Client: The target is a calycin-like domain-containing protein from Clostridium, and the site mixes greasy strand residues with charges and exposed backbone. How can an antibody cover the grease while satisfying the polar groups?

Target: MKKKAIITVDSSVLNDEEDLIGVVTPGEFYKIDDGFKVEYEETQLSGMEGTKTTIIIREKSFDLIREGTTETKMEFQSNVTTVSMYKTPYGILDVNIHTKKLDINVNENGGSISAIYMLEIGEQPAIKTNLTINIKAD

Starting antibody, numbered sequentially along each chain: VH: QVQLVQSGAEVKKPGSSVKVSCKASGYTLSKEAVHWVRQAPGQGLEWIGYINPKYGQIEYNQNFKDKATITADESTNTAYMELSSLRSEDTAFYFCARGDLYLFYWGQGTTVTVSS VL: DIQLTQSPSSLSASVGDRVTMSCKSSQSLSFIDFGYDALAWYQQKPGKAPKLLIYWASTLHSGVPSRFSGSGSGTDFTLTISSLQPEDIATYYCHQALLGQTFGGGTKLEIK

Modelled complex:
């Protein structure tokens, strides 16, 4: 049973609330066999118009999937390094994600995800990012 | 110690072509994209294009699609840029640079002079 | 294509001065998947290749003096030199690479 939801996605440098990058968008939220799924369409506000975003939420991991004008699958699991191909209309990047800390508190009524990870693009120096996802289901 | 060493200065006549090389040392060329950047005398920087050998991807600035050809030879760890149908306005410094997003390493530049 | 507009085109200041220069993007450079604004600053001295100073809008590249800093977000970005030194004579370029590849027109900095 798909529920309507308000999805808030924010990212920033850790402990720097002044430089938050975020979107608030309507979407759908529903239970699946081993967790939850969020689906929403990106708009011009996020800079990814023409992209559908899917978030697959499990007990100790989540995947952020983008399809369309941006194509990627970013996988987050505590103390795991994953490699994603990040494709845009302008090129392809190798994105290495090392998840440092992951907190998932999501139930049938929504909830929150918080991830702290190291992001490395190609051979360039790693940066540290905080990503939060809030789900307010109807 | 990552270095990009470019071939030497070239003086060419209008209508000819030139091939500039960019040899990488201290890393394997296929690990990151190699970009080419033009700077006409007294002017700013202008992106020409790049090659990402890992994905076999080549992209060009629209203004250079009919002018520049970018290639790479992984066996010699060298990237190349060929400019065709040279005109006097192609007189410039040409740089190679390495990076997937940001250009952390730059070659020393190659002067190409096109004189009538 | 994204356009980057730098201002002023040239600037003259004295040693020890605080210097600022602007880069404005025709489109937002804020990228939620990365948590940063995707803008870089380069320094180019006459007759030499550019050198990376700052990336991700505000991250100082290794070996760059701490008097350099970057700020701004979205479409408006600033490079600041807190106390100008004689060796800072150069042209400064902003650059973005996630929405194509674009350099700003540059700001030429001279010492009085």
């Amino acid at each position: 049973m798909k529920k309507k939801a308000i999805i808030t996605v924010d990212s920033s440098v850790l402990n720097d609330e002044e430089d938050l990058i975020g979107v608030v968008t309507p979407g759908e939220f529903y239970k699946i066999d081993d967790g939850f799924k969020v689906e929403y369409e990106e708009t011009q506000l996020s800079g990814m118009e023409g992209t559908k975003t899917t978030i697959i939420i499990r007990e100790k991991s989540f995947d952020l999937i983008r399809e369309g004008t941006t194509e990627t699958k970013m996988e987050f699991q505590s103390n795991v390094t994953t490699v994603s191909m990040y494709k845009t209309p302008y090129g392809i990047l190798d994105v290495n994600i090392h998840t440092k800390k992951l907190d998932i508190n999501v139930n049938e009524n929504g909830g929150s995800i918080s991830a702290i990870y190291m992001l490395e693009i190609g051979e360039q120096p790693a940066i540290k990012t905080n990503l939060t996802i809030n789900i307010k289901a109807d | 110690q990552v270095q990009l060493v470019q071939s030497g200065a070239e003086v060419k006549k209008p209508g000819s072509s030139v091939k500039v090389s960019c040899k990488a040392s201290g890393y394997t060329l296929s690990k990151e994209a190699v970009h080419w950047v033009r700077q006409a005398p007294g002017q700013g920087l202008e992106w020409i294009g790049y090659i990402n050998p890992k994905y076999g991807q080549i992209e060009y600035n629209q203004n250079f699609k009919d002018k520049a050809t970018i290639t790479a030879d992984e066996s010699t760890n060298t990237a190349y840029m060929e400019l065709s149908s040279l005109r006097s306005e192609d007189t410039a410094f040409y740089f190679c640079a390495r990076g997937d997003l940001y250009l952390f390493y730059w070659g020393q530049g190659t002067t190409v002079t096109v004189s009538s | 294509d994204i356009q980057l507009t730098q201002s002023p085109s040239s600037l003259s200041a004295s040693v020890g001065d605080r210097v600022t220069m602007s880069c404005k993007s025709s489109q937002s450079l804020s990228f939620i998947d990365f948590g940063y604004d995707a803008l870089a600053w380069y320094q180019q001295k006459p007759g030499k290749a550019p050198k990376l100073l700052i990336y991700w809008a505000s991250t100082l590249h290794s070996g760059v003096p701490s008097r350099f800093s970057g700020s701004g977000s979205g479409t408006d970005f600033t490079l600041t030199i807190s106390s100008l030194q004689p060796e800072d004579i150069a042209t400064y370029y902003c650059h973005q690479a996630l929405l194509g590849q674009t350099f700003g027109g540059g700001t030429k900095l001279e010492i009085k």

Consultant: Take it design by design. All structures and binding effects here are model predictions, not measurements.

Client: Heavy-chain Q57 hydrogen-bonds to target I92's backbone. Light-chain I32 touches target V9, I21 and G22, and light-chain Y36 meets target V13, I127 and K128's backbone. What about Q57H, I32L and Y36Q together?

Consultant: They are expected to help, and this becomes the working design. H57 rests against target G91 and I92, L32 reaches target V23, and Q36 stays against target V13 and I127. Both replaced hydrogen bonds disappear, so fit may matter more, though no substitution can take individual credit.

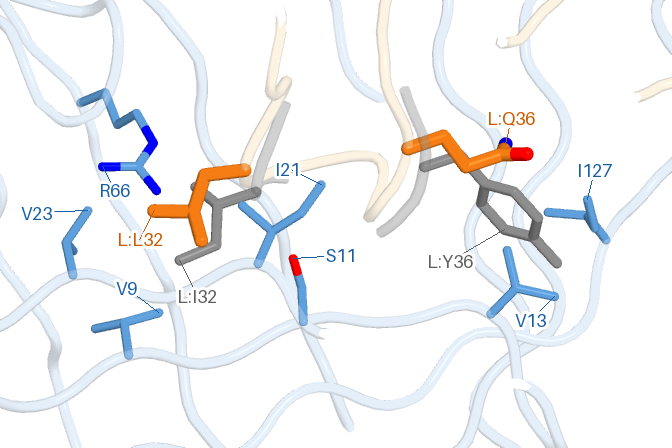
Light-chain I32L and Y36Q near target V9, V13, I21, V23 and I127, with old side chains gray, new ones orange and target residues blue. These views use one predicted model apiece and draw its polar contacts as dashes; only those that persist from model to model count as bonds in the text.

Client: Heavy-chain Y102 now only grazes target Q124. And Y102F?

Consultant: This is expected to be a stronger binder and is carried forward. F102 also just brushes that glutamine, so the contacts don't explain the gain.

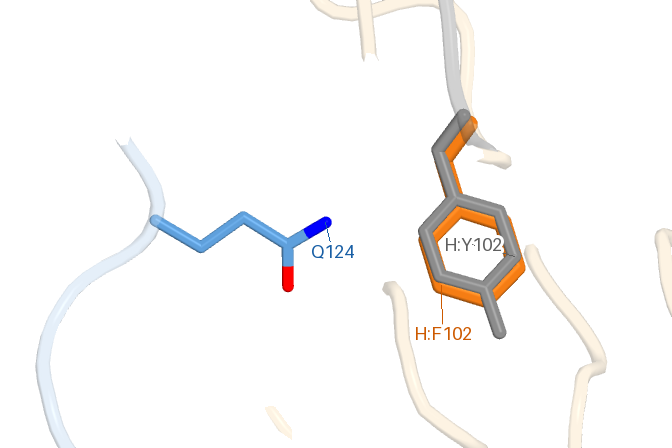
Heavy-chain Y102F beside target Q124.

Client: What about light-chain F31H, where phenylalanine leans on target Y86?

Consultant: Little change is expected, so the working design stays. H31 meets target M48, while light-chain F34 loses target L93, V95 and L119. New contacts from light-chain Q27 and L32 may compensate.

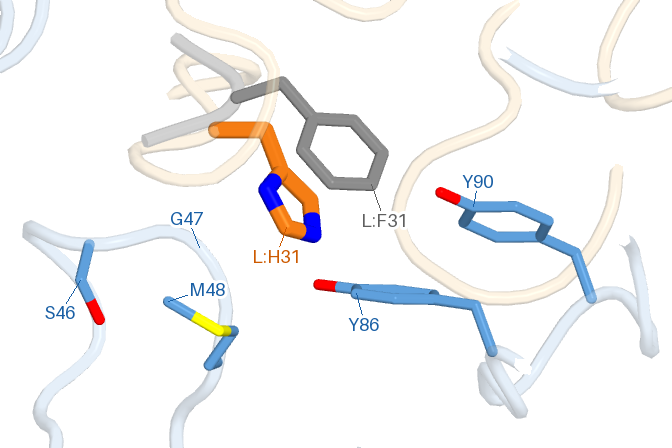
Light-chain F31H with target M48 and Y86.

Client: Heavy-chain Y50 bonds to target I92's backbone. Light-chain D33 forms a salt bridge with target R66, hydrogen-bonds to target Y86 and touches target M74. Light-chain L99 contacts target Y90. What do Y50V, D33E and L99H do?

Consultant: They are expected to hurt greatly. V50 loses the backbone bond, E33 keeps aspartate's partners, and H99 turns to target G47 and M48. Losing the tyrosine could contribute, but this design cannot separate the causes.

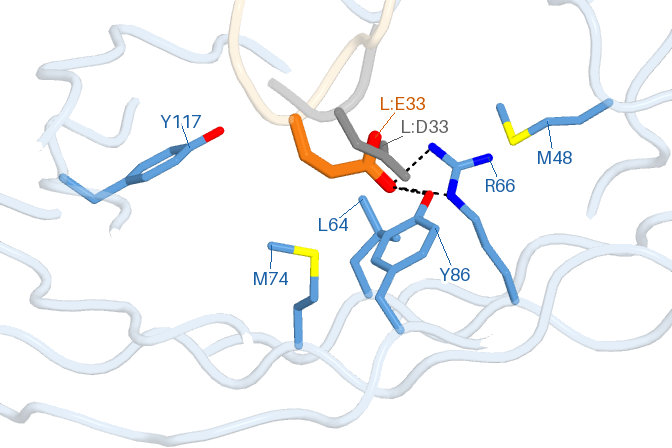
Light-chain D33E among target R66, M74, Y86 and Y117.

Client: In the light chain, S30 touches target I21, L99 touches target Y90, and F34 nestles among target Y86, L93, V95, L119 and I121. How about S30T, F34H and L99A?

Consultant: Expect a much weaker binder, with a shifted pose. T30 and A99 make only glancing contact, while H34 touches target M74 and L119 and bonds to target S11 and Y117. Histidine probably suits phenylalanine's greasy patch poorly, though it is not the only change.

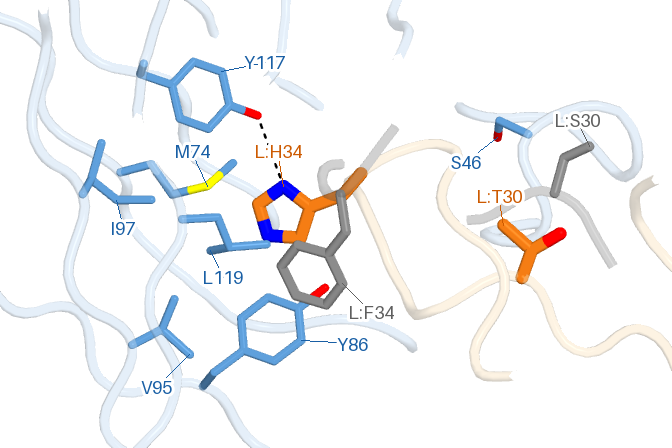
Light-chain F34H and S30T near target S46, M74, Y117 and L119.

Client: And light-chain D33E alone, replacing the partner of target R66 and Y86?

Consultant: Even that is expected to hurt badly. The salt bridge and hydrogen bond survive, but light-chain L32 loses target V23 and light-chain F34 loses target Y86. The extra methylene apparently displaces its neighbors, which could also account for the earlier loss with E33.

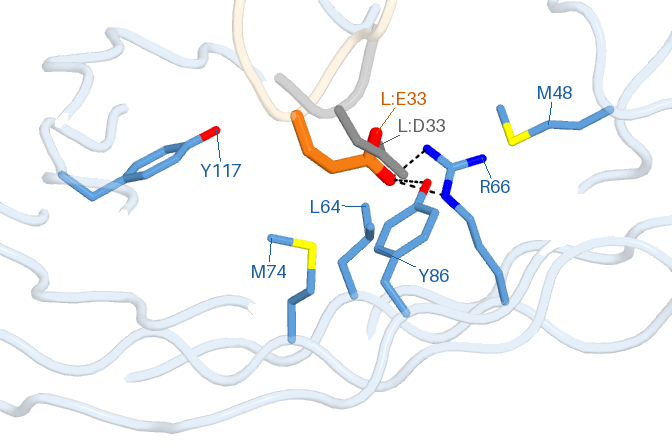
Light-chain D33E with target L64, R66, M74 and Y86.

Client: Heavy-chain L101 touches target L93, and light-chain G100 skims target Y90. What if L101P and G100L accompany light-chain D33Y, at the salt bridge?

Consultant: A far weaker binder is expected. P101 keeps its contact and L100 settles against target Y90. Y33 reaches target V9, L64 and L131 and bonds to target Y40, but cannot pair with the arginine's charge. That loss and the added bulk plausibly outweigh the new contacts.

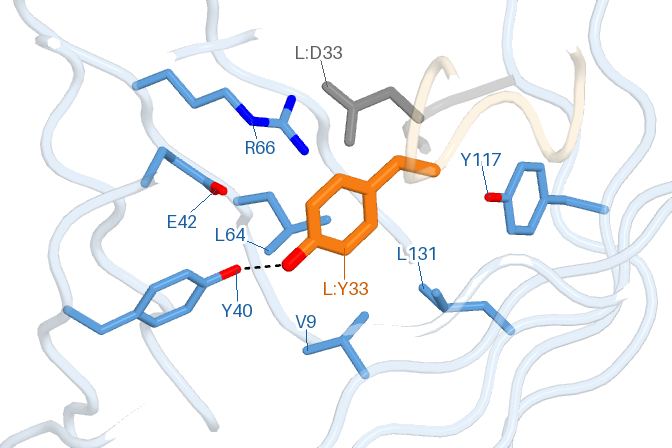
Light-chain D33Y among target V9, Y40, L64, R66 and L131.

Client: Heavy-chain Y55 lies across target M85 and I92 and hydrogen-bonds to target D94. What does Y55I do?

Consultant: It is expected to hurt severely. Isoleucine retains only target I92, and heavy-chain Y50 and N52 lose their bonds to that residue's backbone. Tyrosine's ring and hydroxyl seem to hold this loop in place.

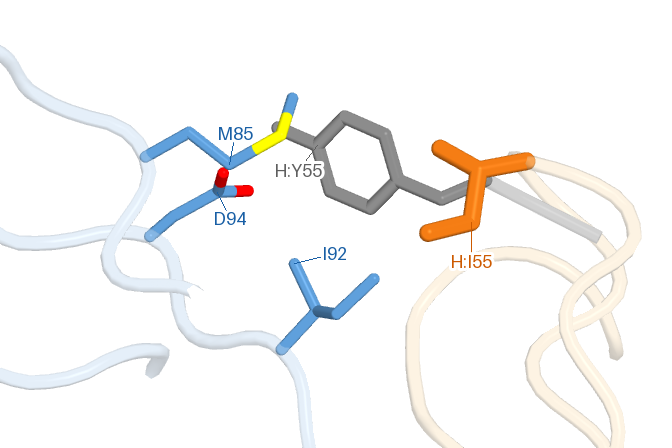
Heavy-chain Y55I with target M85, I92 and D94.

Client: And light-chain S30V, where serine touches target I21?

Consultant: That is expected to be a weaker binder. Valine keeps the same partner, so the contacts give no clear reason, though its branching may crowd the loop.

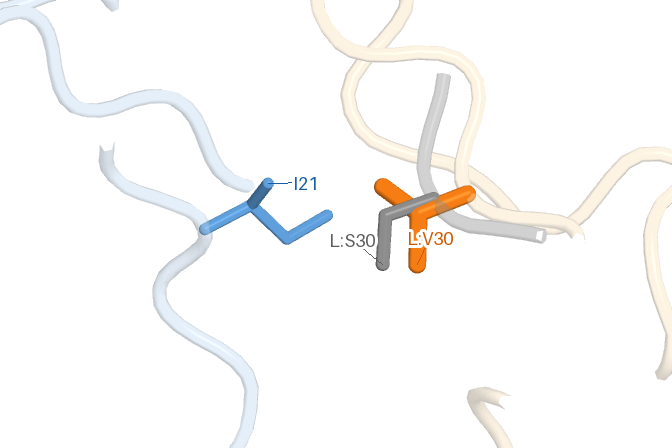
Light-chain S30V beside target I21.

Client: Heavy-chain H57 contacts target G91 and I92, light-chain F31 contacts target Y86, and light-chain Q36 contacts target V13. What about H57Q, F31H and Q36R?

Consultant: No real difference is expected, and the working design stands. Q57 regains its backbone bond, R36 adds target I127, and H31 meets target M48, again with light-chain F34 losing hydrophobic contacts. Gains and losses may cancel.

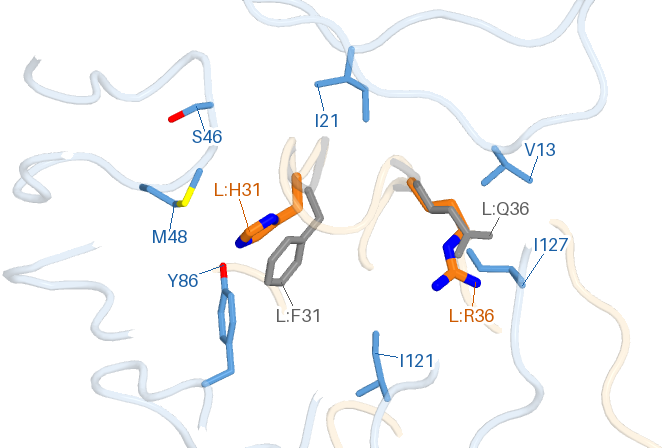
Light-chain Q36R and F31H near target V13, M48, Y86 and I127.

Client: Consider heavy-chain L101K, beside target L93, with light-chain D33N and F34L, at the salt bridge and the greasy patch.

Consultant: Together they are expected to hurt greatly. K101 makes little contact, N33 leaves target R66 for S11 and S46, and L34 touches only target M74. Removing the charge and the ring together probably unseats the light-chain loop.

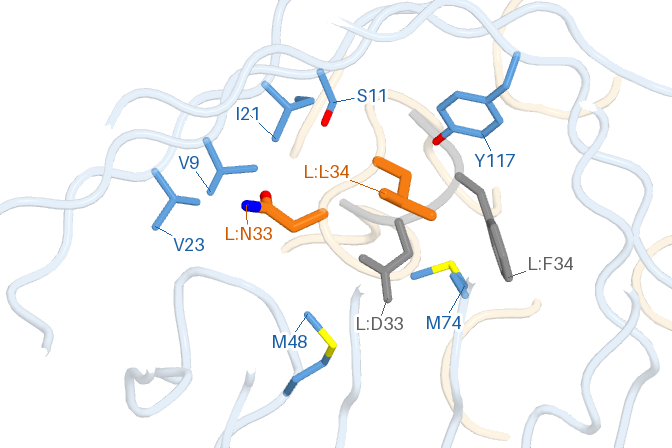
Light-chain D33N and F34L near target S11, M74 and Y117.

Client: Light-chain Q101 has no lasting target contact. What about Q101Y?

Consultant: Binding is expected to stay about the same, so it is not kept. Tyrosine bonds to target Y90's backbone, perhaps only replacing a bond to water.

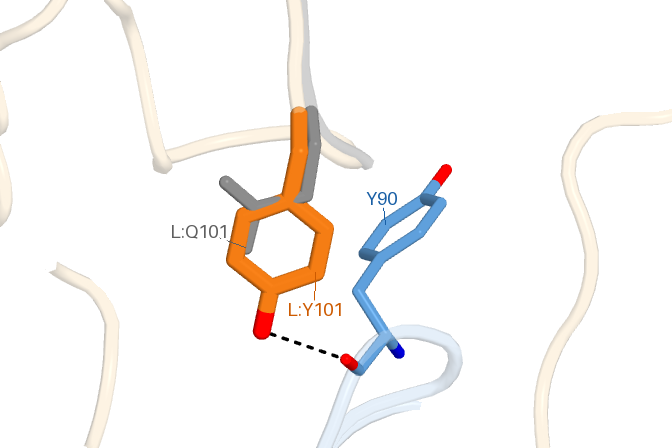
Light-chain Q101Y beside target Y90.

Client: Heavy-chain H57 rests on target G91 and I92, heavy-chain D100 touches target L93 and bonds through backbone to target Q124, and light-chain G35 hovers near target S11 and S12. What about H57E, D100A and G35S?

Consultant: The combination is expected to hurt. E57 bonds to target I92's backbone and S35 to target S11, but A100 loses its firm contacts and heavy-chain E32 sits near the like-charged target E123. Either drawback might outweigh the new bonds.

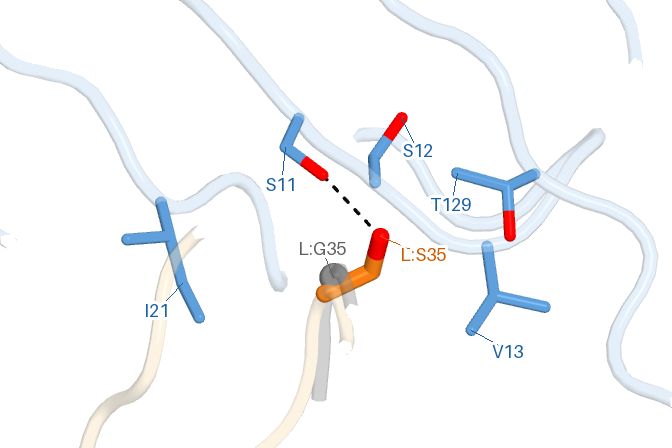
Light-chain G35S near target S11 and S12.

Client: What if those heavy-chain positions take H57N and D100I, while light-chain D33G removes the partner of target R66?

Consultant: That is expected to be a much weaker binder, and the pose moves. N57 disengages, I100 touches target L93 and I121, and G33 scarcely reaches the arginine. The missing aspartate at light-chain 33 is a likely contributor.

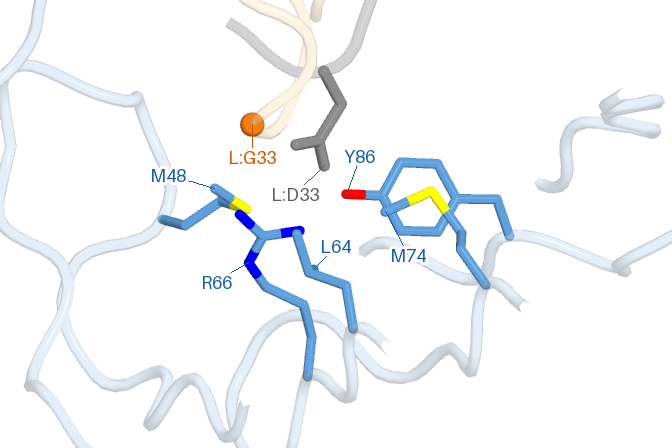
Light-chain D33G with target M48, R66, M74 and Y86.

Client: Light-chain L32 sits against target V9, I21 and V23, while light-chain L99 touches target Y90 and G100 skims it. And L32E, L99V and G100Q?

Consultant: Expect a weaker binder. V99 and Q100 both contact target Y90, but E32 loses both target valines and approaches target E42. Placing an acid among greasy residues, near another acid, probably costs binding.

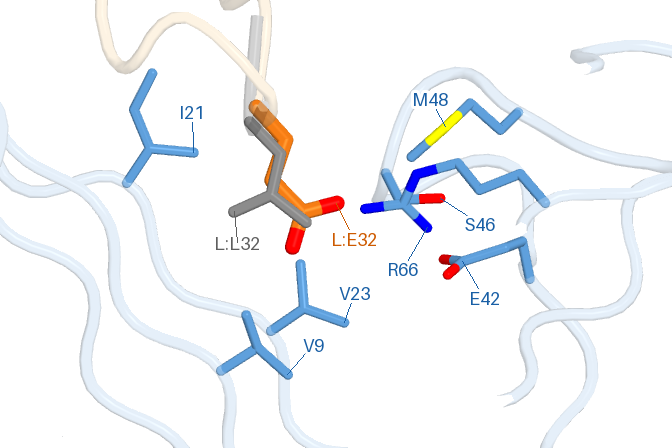
Light-chain L32E among target V9, I21, V23 and E42.

Client: How about light-chain S30A, G35A and L99K, where serine touches target I21, glycine lies loosely by target S11 and S12, and leucine meets target Y90?

Consultant: These are expected to help, and they enter the working design. A30 and K99 keep the old partners, while A35 now sits against both target serines. Its methyl may fill a small gap, but the substitutions share the credit.

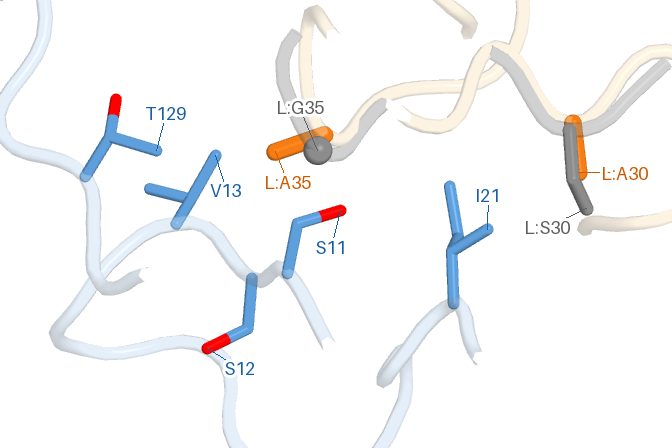
Light-chain G35A and S30A near target S11, S12 and I21.

Client: Which design is best overall?

Consultant: That last one, which is expected to be a far stronger binder than the start, with a confidently predicted interface. It carries heavy-chain Q57H and Y102F, and light-chain S30A, I32L, G35A, Y36Q and L99K.

Final antibody: VH: QVQLVQSGAEVKKPGSSVKVSCKASGYTLSKEAVHWVRQAPGQGLEWIGYINPKYGHIEYNQNFKDKATITADESTNTAYMELSSLRSEDTAFYFCARGDLFLFYWGQGTTVTVSS VL: DIQLTQSPSSLSASVGDRVTMSCKSSQSLAFLDFAQDALAWYQQKPGKAPKLLIYWASTLHSGVPSRFSGSGSGTDFTLTISSLQPEDIATYYCHQALKGQTFGGGTKLEIK

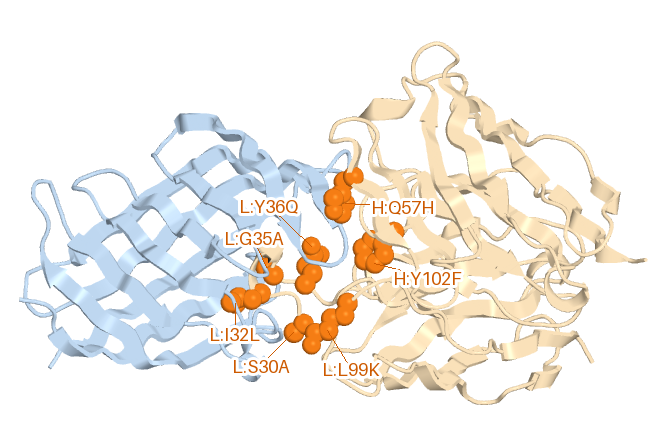
The final complex, with the target pale blue, the binder pale orange and side chains that differ from the start as orange spheres.

Client: So what does this target want?

Consultant: The predictions favor aspartate at light-chain 33, against target R66 and Y86, and tyrosine at heavy-chain 55, spanning target M85, I92 and D94. Single substitutions support both. Combined changes suggest keeping phenylalanine at light-chain 34 for the patch around target V95, L119 and I121, leucine at light-chain 32 for target V9 and I21, and small side chains at light-chain 30 and 35. Heavy-chain Y50 and N52 satisfy target I92's backbone, and phenylalanine is preferred to tyrosine at heavy-chain 102.

The predictions argue against lengthening the light-chain aspartate or removing its charge, putting an acid at light-chain 32, or placing valine at light-chain 30. An extra hydrogen bond alone is no reason to expect stronger binding.